# A nanobody against a bacterial antibiotic biosynthesis monooxygenase

The binder covers a mostly helical surface of a bacterial antibiotic biosynthesis monooxygenase, along with neighbouring loop and strand residues. This surface mixes hydrophobic side chains with acidic and basic ones.

Target sequence: MISVVATITAREGGLPELLEHINDNLPSVRAEHGCIEYLPMVDAESGMAAQVNDSNVVIMLEKWETMEALHDHAIAPHMLDYREKVKDIVQSVSLKVLEPA

Starting nanobody: QVQLVESGGGLVQPGGSLRLSCVASGFSLSSPSIYASGWFRQAPGKEREGLSIINTTGGGRTSYSDSVKGRFTISRDNAKNTVYLQMNSLKPEDTAVYYCVAGPDYSVSVDSYWGQGTQVTVSS

Predicted complex (target, then binder):
């Protein structure tokens, strides 16, 4: 099992539009072979003082059965479509690819 | 200057074939910094549609959209720094501008290179 944390920073004011495109793409990603989880996440209202908040960031929490499934995801045609639609919205992406300790 | 240049488009009858080429200059398609290259198209009045991708660093893995699977074949020639799209059994619905893309990232918002497009028209 491979876990992925993708931290996606939108340009100022762009997060609502980015989320719309992410949500439109969810059915296609979740239908991919080897996709266990694919969850867009935003800051919750926790009231915890230590929480770091960033109103232009969405975090993708992902689980894939195998590294091969993750690599197939990377080249899926619906991901190409998605990237084209968000290329002027997304400012940066930070990626962590993780395995159980 | 980094660029991708498509060629091989044109007018073809239904059932015919075309081979598109995408030549990279200013960078290598086999560079470790280029993860994948591929093709998409845009028909008049429609959104761009991703068609096929070939992994350029991980053993040549390919993918196809359902609309072209079985009819189109993506390939590459590293010696020519070129990616190809062989299009068979063409239909009027395949009429579009075809674009080449190459990039280093399999997640969101990559530093991808895009071509200017080549017109394919399928008409009797």

All structures here, and all judgments of whether a mutation helps or harms binding, are computed rather than measured. Each variant is compared with the parent sequence, the best design up to that point. Numbering is sequential along each chain and follows no antibody scheme.

## 1. Arg61Ala

From what the model says, Arg61Ala likely diminishes binding. In CDR2, Arg61 lies against target His71 and Ile75 and forms a salt bridge with target Asp72. Alanine has neither the reach nor the charge to do this, which may explain the loss, although the variant cannot be placed reliably.

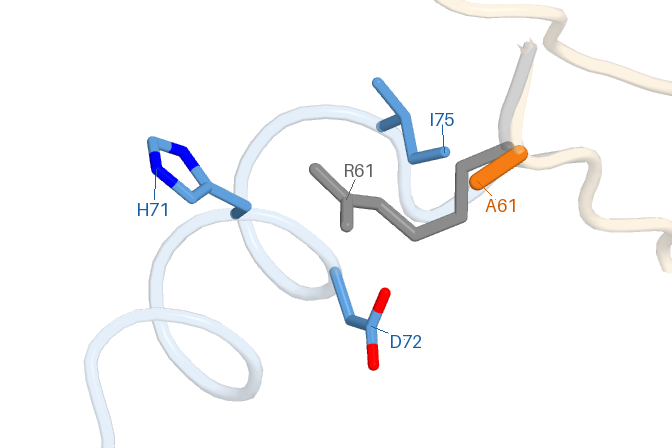
Arg61Ala, overlaid on the parent's pose, with the old side chain gray, the new one orange, and target His71, Asp72 and Ile75 blue. In every panel, a dashed line is a polar contact in that particular model; the text counts only contacts that most of the models share.

## 2. Ile53Leu

With Ile53Leu, the binder is expected to bind more tightly. Both side chains at this CDR2 position touch target Ile75 and Leu80, while binder Arg48 loses its salt bridge to target Glu84. The contacts do not explain the gain; perhaps leucine, which branches farther from the backbone, fits better. Leu53 is carried forward.

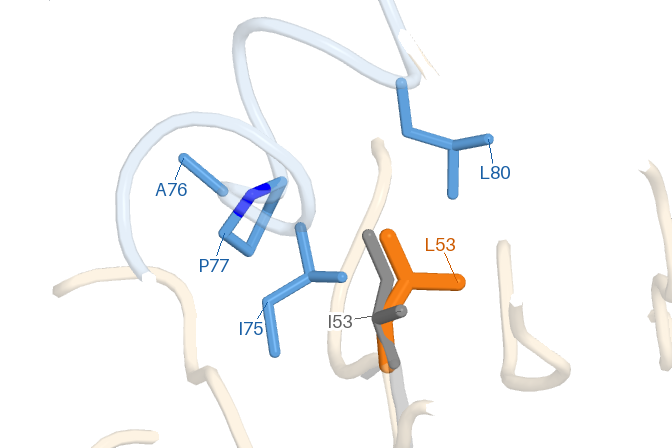
Ile53Leu beside target Ile75, Ala76, Pro77 and Leu80.

## 3. Arg61Asp

The computed verdict on Arg61Asp is greatly reduced binding. In the parent sequence, Arg61 touches target Glu68 and His71 and pairs with Asp72. The variant's pose is uncertain, but aspartate would bring a negative charge toward two acidic residues, plausibly turning attraction into repulsion.

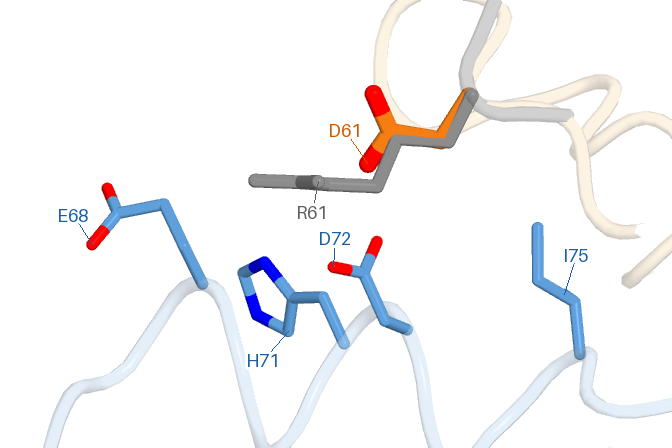
Arg61Asp, overlaid on the parent's pose, with target Glu68, His71, Asp72 and Ile75.

## 4. Tyr35Lys

On this prediction, Tyr35Lys would make binding much weaker. Tyr35, in CDR1, rests on target Ala74 and Ile75. A flexible, charged lysine is probably a poor substitute for an aromatic ring against these nonpolar residues, though no dependable structure of the complex emerges.

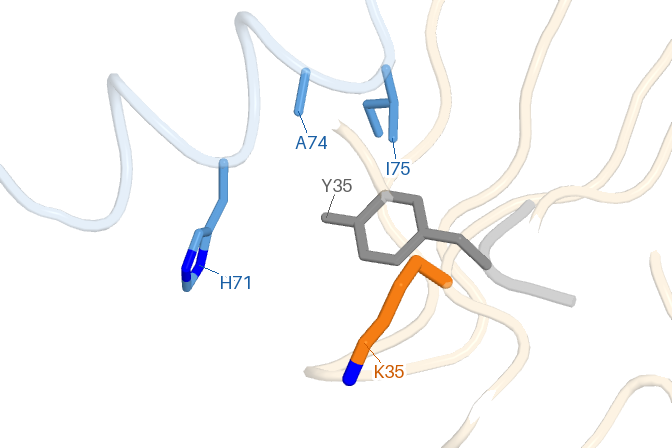
Tyr35Lys beside target His71, Ala74 and Ile75.

## 5. Ser107Phe

In terms of predicted binding, Ser107Phe puts the binder on par with the parent sequence. This CDR3 residue trades contact with target Leu95 for contact with Val93, so the added ring seems to bring no net benefit. Ser107 stays.

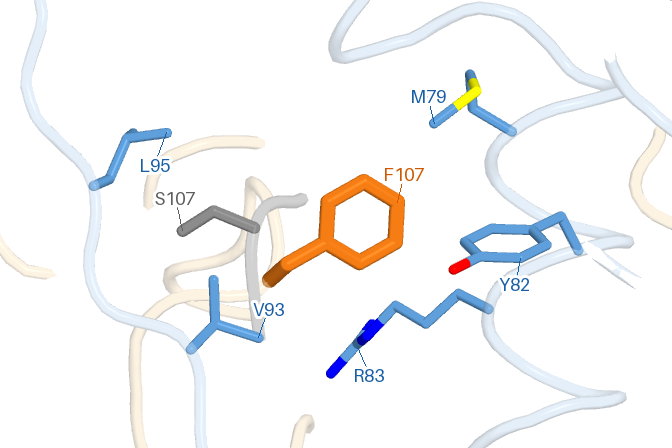
Ser107Phe with target Met79, Tyr82, Arg83, Val93 and Leu95.

## 6. Arg61Phe

According to the model, Arg61Phe likely diminishes binding. Phenylalanine offers bulk that might cover target Glu68 and His71, as arginine does, but it cannot form the salt bridge to Asp72. The binding geometry is unresolved, yet the result suggests that bulk alone is insufficient.

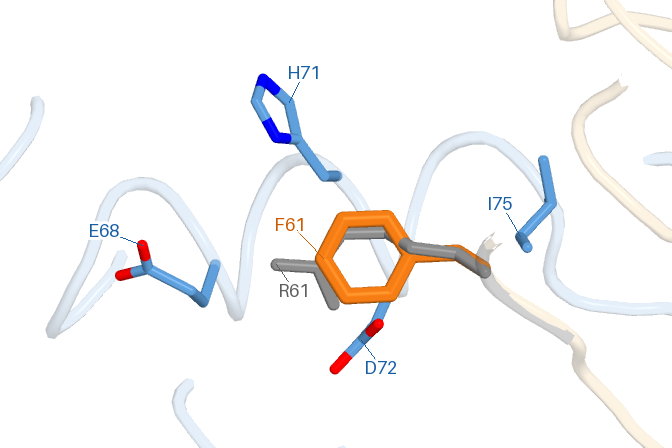
Arg61Phe, overlaid on the parent's pose, with target Glu68, His71, Asp72 and Ile75.

## 7. Ser107Asp

With Ser107Asp, the binder is expected to bind about as tightly. Serine touches target Leu95, whereas aspartate only grazes target Arg83 and Val93. Among other shifts, binder Arg48 regains its salt bridge to target Glu84, and binder Glu47 loses one to target Lys85. These changes may offset each other, and Ser107 stays.

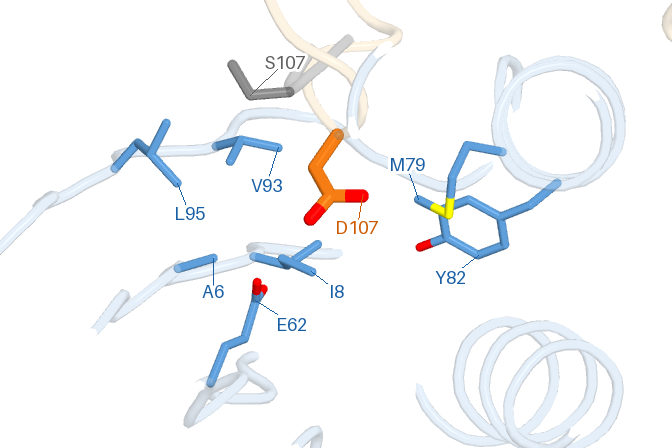
Ser107Asp with target residues including Met79, Tyr82, Val93 and Leu95.

## 8. Asn55Ala

The modelled verdict on Asn55Ala is improved binding. Asparagine at this CDR2 position only brushes target Ile75, while alanine settles against it. A small nonpolar group probably suits that hydrophobic neighbour better than a polar amide does. Elsewhere, binder Val108 gains contact with target Arg83 and Val90, and binder Tyr35 leaves target Ala74 and Ile75. Ala55 joins Leu53 in the parent sequence.

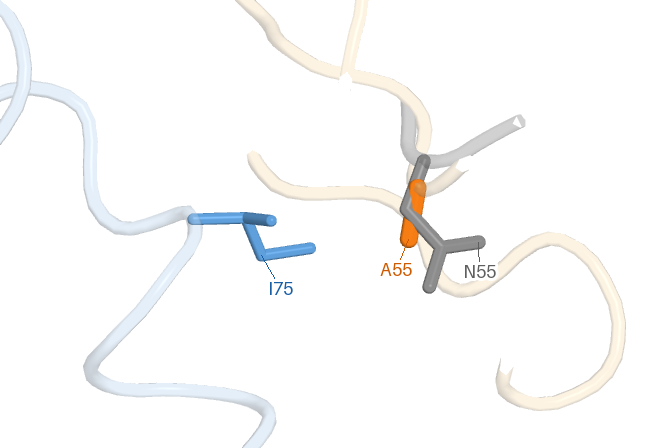
Asn55Ala beside target Ile75.

## 9. Leu53Ile

On this prediction, Leu53Ile would make binding much weaker. Isoleucine keeps the contacts with target Ile75 and Leu80 and adds Pro77. However, binder Ser65 loses target Pro77, and binder Val101 loses target Leu80. Branching next to the backbone may disturb the surrounding packing, so an added contact need not mean a better fit.

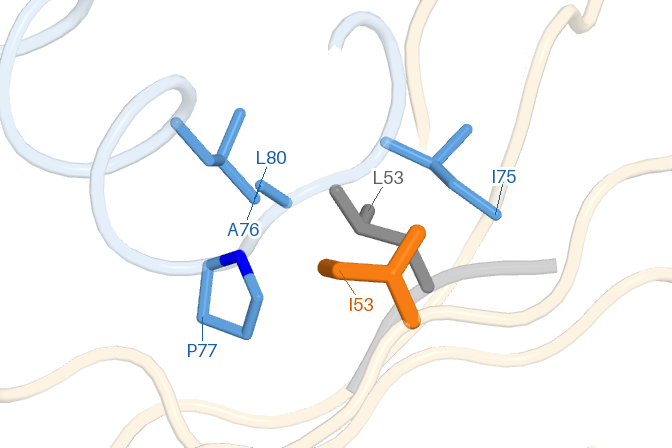
Leu53Ile beside target Ile75, Ala76, Pro77 and Leu80.

## 10. Arg61Leu

For binding the target, Arg61Leu is predicted to make the binder far inferior to the parent sequence. Arg61 now lies along target Glu68, His71, Asp72 and Ile75, still paired with Asp72. Leucine yields no trustworthy pose; being shorter and uncharged, it presumably cannot replace this combination of packing and attraction.

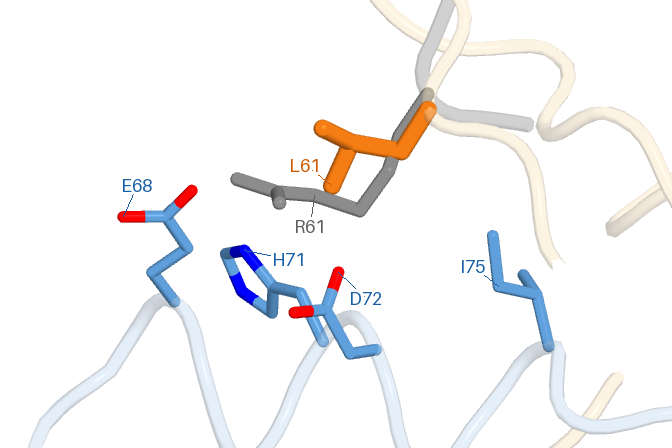
Arg61Leu with target Glu68, His71, Asp72 and Ile75.

## 11. Pro104Leu

From what the model says, Pro104Leu likely enhances binding greatly. Proline at this CDR3 position has no consistent contact with the target, whereas the backbone of Leu104 forms a hydrogen bond to target Arg83. Binder Tyr106 also gains contact with that arginine, giving up target Ala74 and Leu95.

Proline's ring restricts the backbone, so the benefit may come from letting the loop rearrange more than from leucine's side chain. Leu104 is carried forward.

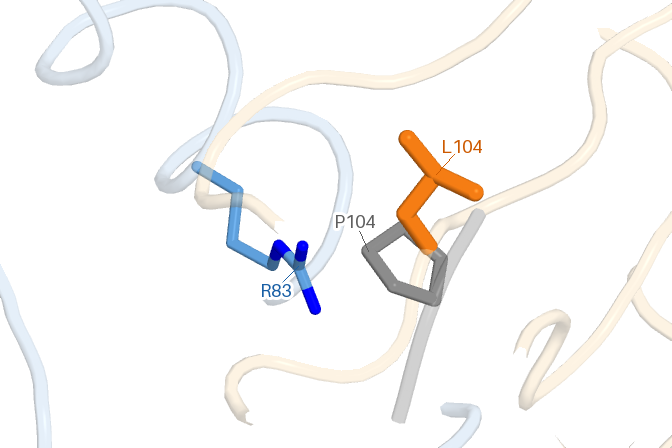
Pro104Leu beside target Arg83.

## 12. Leu53Ile

With Leu53Ile, now alongside Leu104, the binder is expected to bind much less tightly. Either isomer touches target Ile75 and Leu80, but binder Val101 again loses target Leu80, and binder Phe40 loses target Asp81. The repeated loss at Val101 supports the inference that the shape of binder residue 53 affects how its neighbours pack.

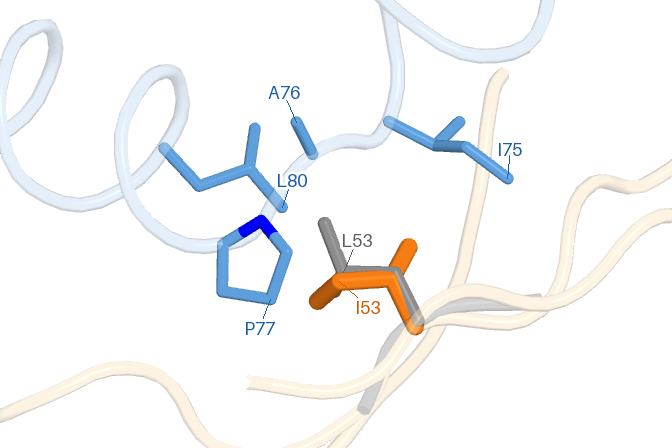
Leu53Ile with target Ile75, Ala76, Pro77 and Leu80.

## 13. Ser109Tyr

The computed verdict on Ser109Tyr is sharply reduced binding. In CDR3, Ser109 bonds through its backbone to target Arg83. Tyrosine instead lies against target Val90 and Val93, and binder Leu104 also loses its hydrogen bond to the arginine. The large ring probably displaces the loop, at a cost that a new bond from binder Tyr35 to target Arg83 does not repay.

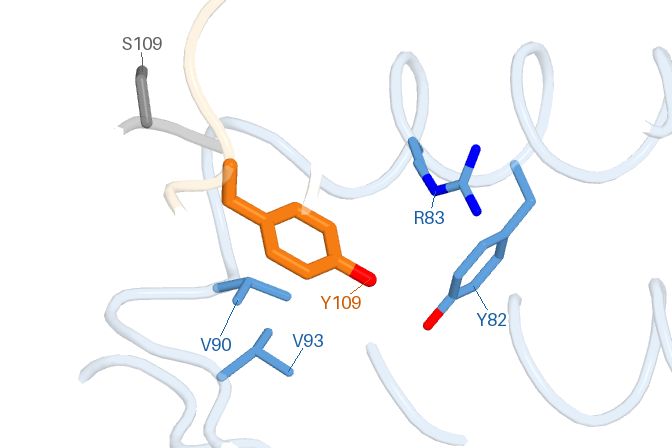
Ser109Tyr with target Tyr82, Arg83, Val90 and Val93.

## 14. Asp111Phe

On this prediction, Asp111Phe would make binding far weaker. Asp111, in CDR3, forms a salt bridge with target Lys87 while sitting near the similarly charged target Glu84. Phenylalanine gives up both interactions and touches target Leu80. The salt bridge appears to be worth more than the new hydrophobic contact and any relief from repulsion.

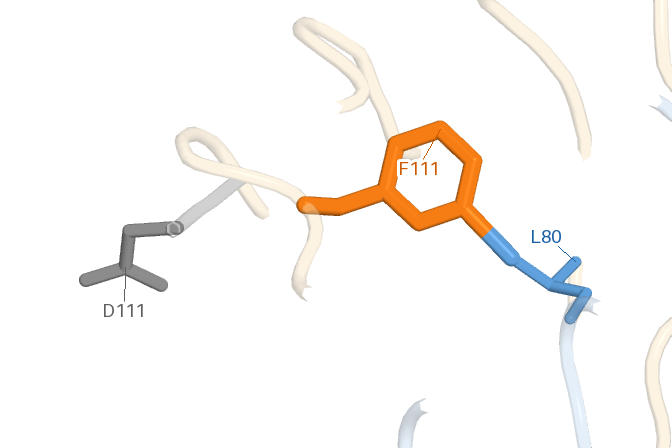
Asp111Phe beside target Leu80, with the parent overlaid on the variant's pose.

## 15. Tyr106Trp

In terms of modelled binding, Tyr106Trp makes the binder inferior to the parent sequence. Tryptophan keeps this CDR3 position's contacts with target Arg83 and Val93 and adds Val90. The contacts leave the decline unexplained, though the larger ring may fit less comfortably.

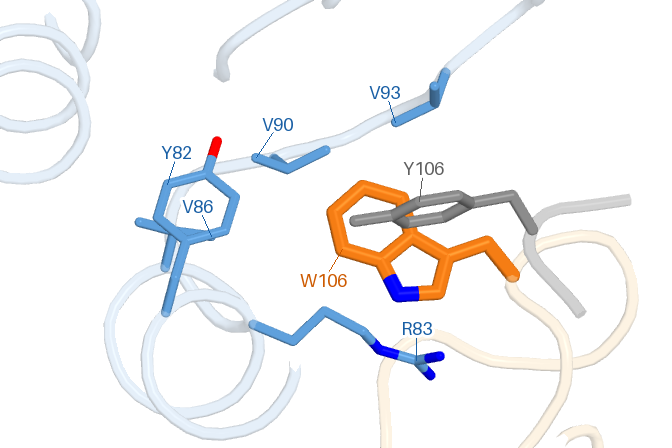
Tyr106Trp with target Tyr82, Arg83, Val86, Val90 and Val93.

## 16. Ser112Arg

The model indicates that Ser112Arg likely diminishes binding greatly. Ser112, in CDR3, forms a hydrogen bond to target Glu84. Arginine might seem a natural partner for that acid, but it only skims Glu84 and the target's Arg83 and Lys87. Binder Leu104 and Tyr106 also lose their hold on target Arg83. A long, positive side chain probably fits poorly near two basic residues.

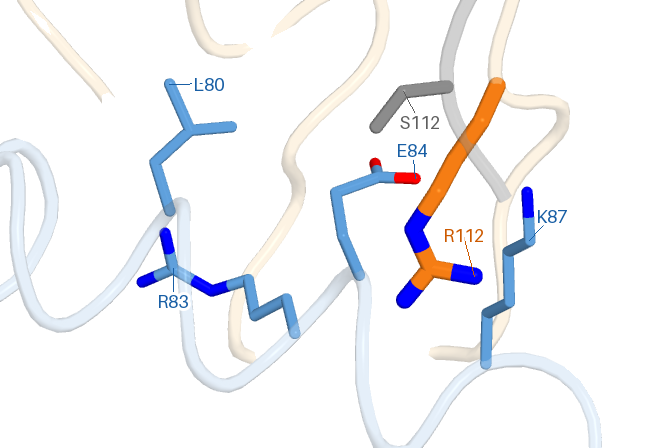
Ser112Arg with target Leu80, Arg83, Glu84 and Lys87.

## 17. Ser28Thr

With Ser28Thr, the binder is expected to bind about as tightly. Neither residue at this CDR1 position makes lasting contact with the target, so the extra methyl group presumably has little to act on. Ser28 stays.

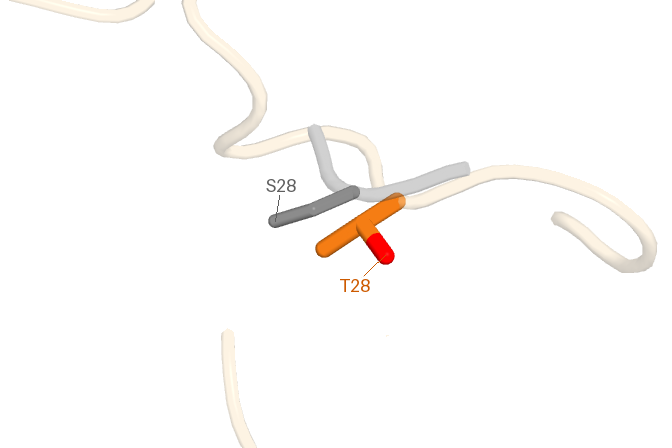
Ser28Thr, with no target residue near enough to draw.

## What this target wants from a binder

The best design carries Ile53Leu, Asn55Ala and Pro104Leu. It is predicted to bind far better than the starting nanobody, and its interface is modelled with confidence.

Final sequence: QVQLVESGGGLVQPGGSLRLSCVASGFSLSSPSIYASGWFRQAPGKEREGLSLIATTGGGRTSYSDSVKGRFTISRDNAKNTVYLQMNSLKPEDTAVYYCVAGLDYSVSVDSYWGQGTQVTVSS

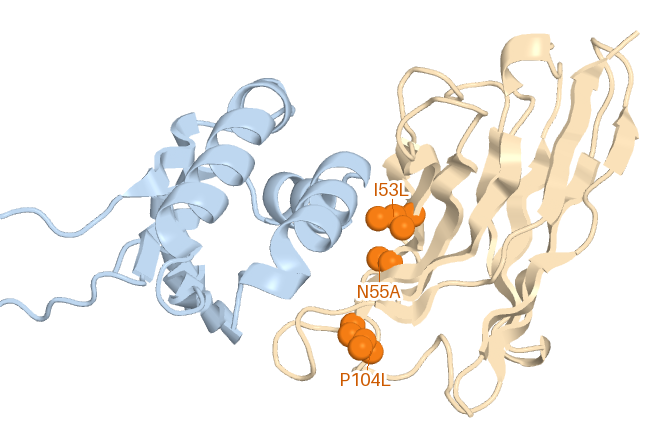
The final complex, with the target pale blue, the binder pale orange, and side chains that differ from the start as orange spheres.

The predictions favor well-fitted nonpolar side chains over target Ile75 and Leu80. On the binder, this means leucine at 53 and alanine at 55, supported by Tyr35 and by Phe40 and Val101, the last two of which are never varied.

Around this patch, they favor specific polar partners. Binder Arg61 pairs with target Asp72, and binder Asp111 with target Lys87, while binder Ser112 and Trp114 form hydrogen bonds to target Glu84. Target Arg83 is held by the CDR3 backbone at Leu104 and Ser109, with binder Tyr106 alongside.

The predictions argue against isoleucine at binder position 53, proline at 104, lysine at 35, loss of the existing charge at 61 or 111, and the bulkier residues tried at 106, 109 and 112. Binder positions 28 and 107 tolerate the mutations tested, with no predicted gain.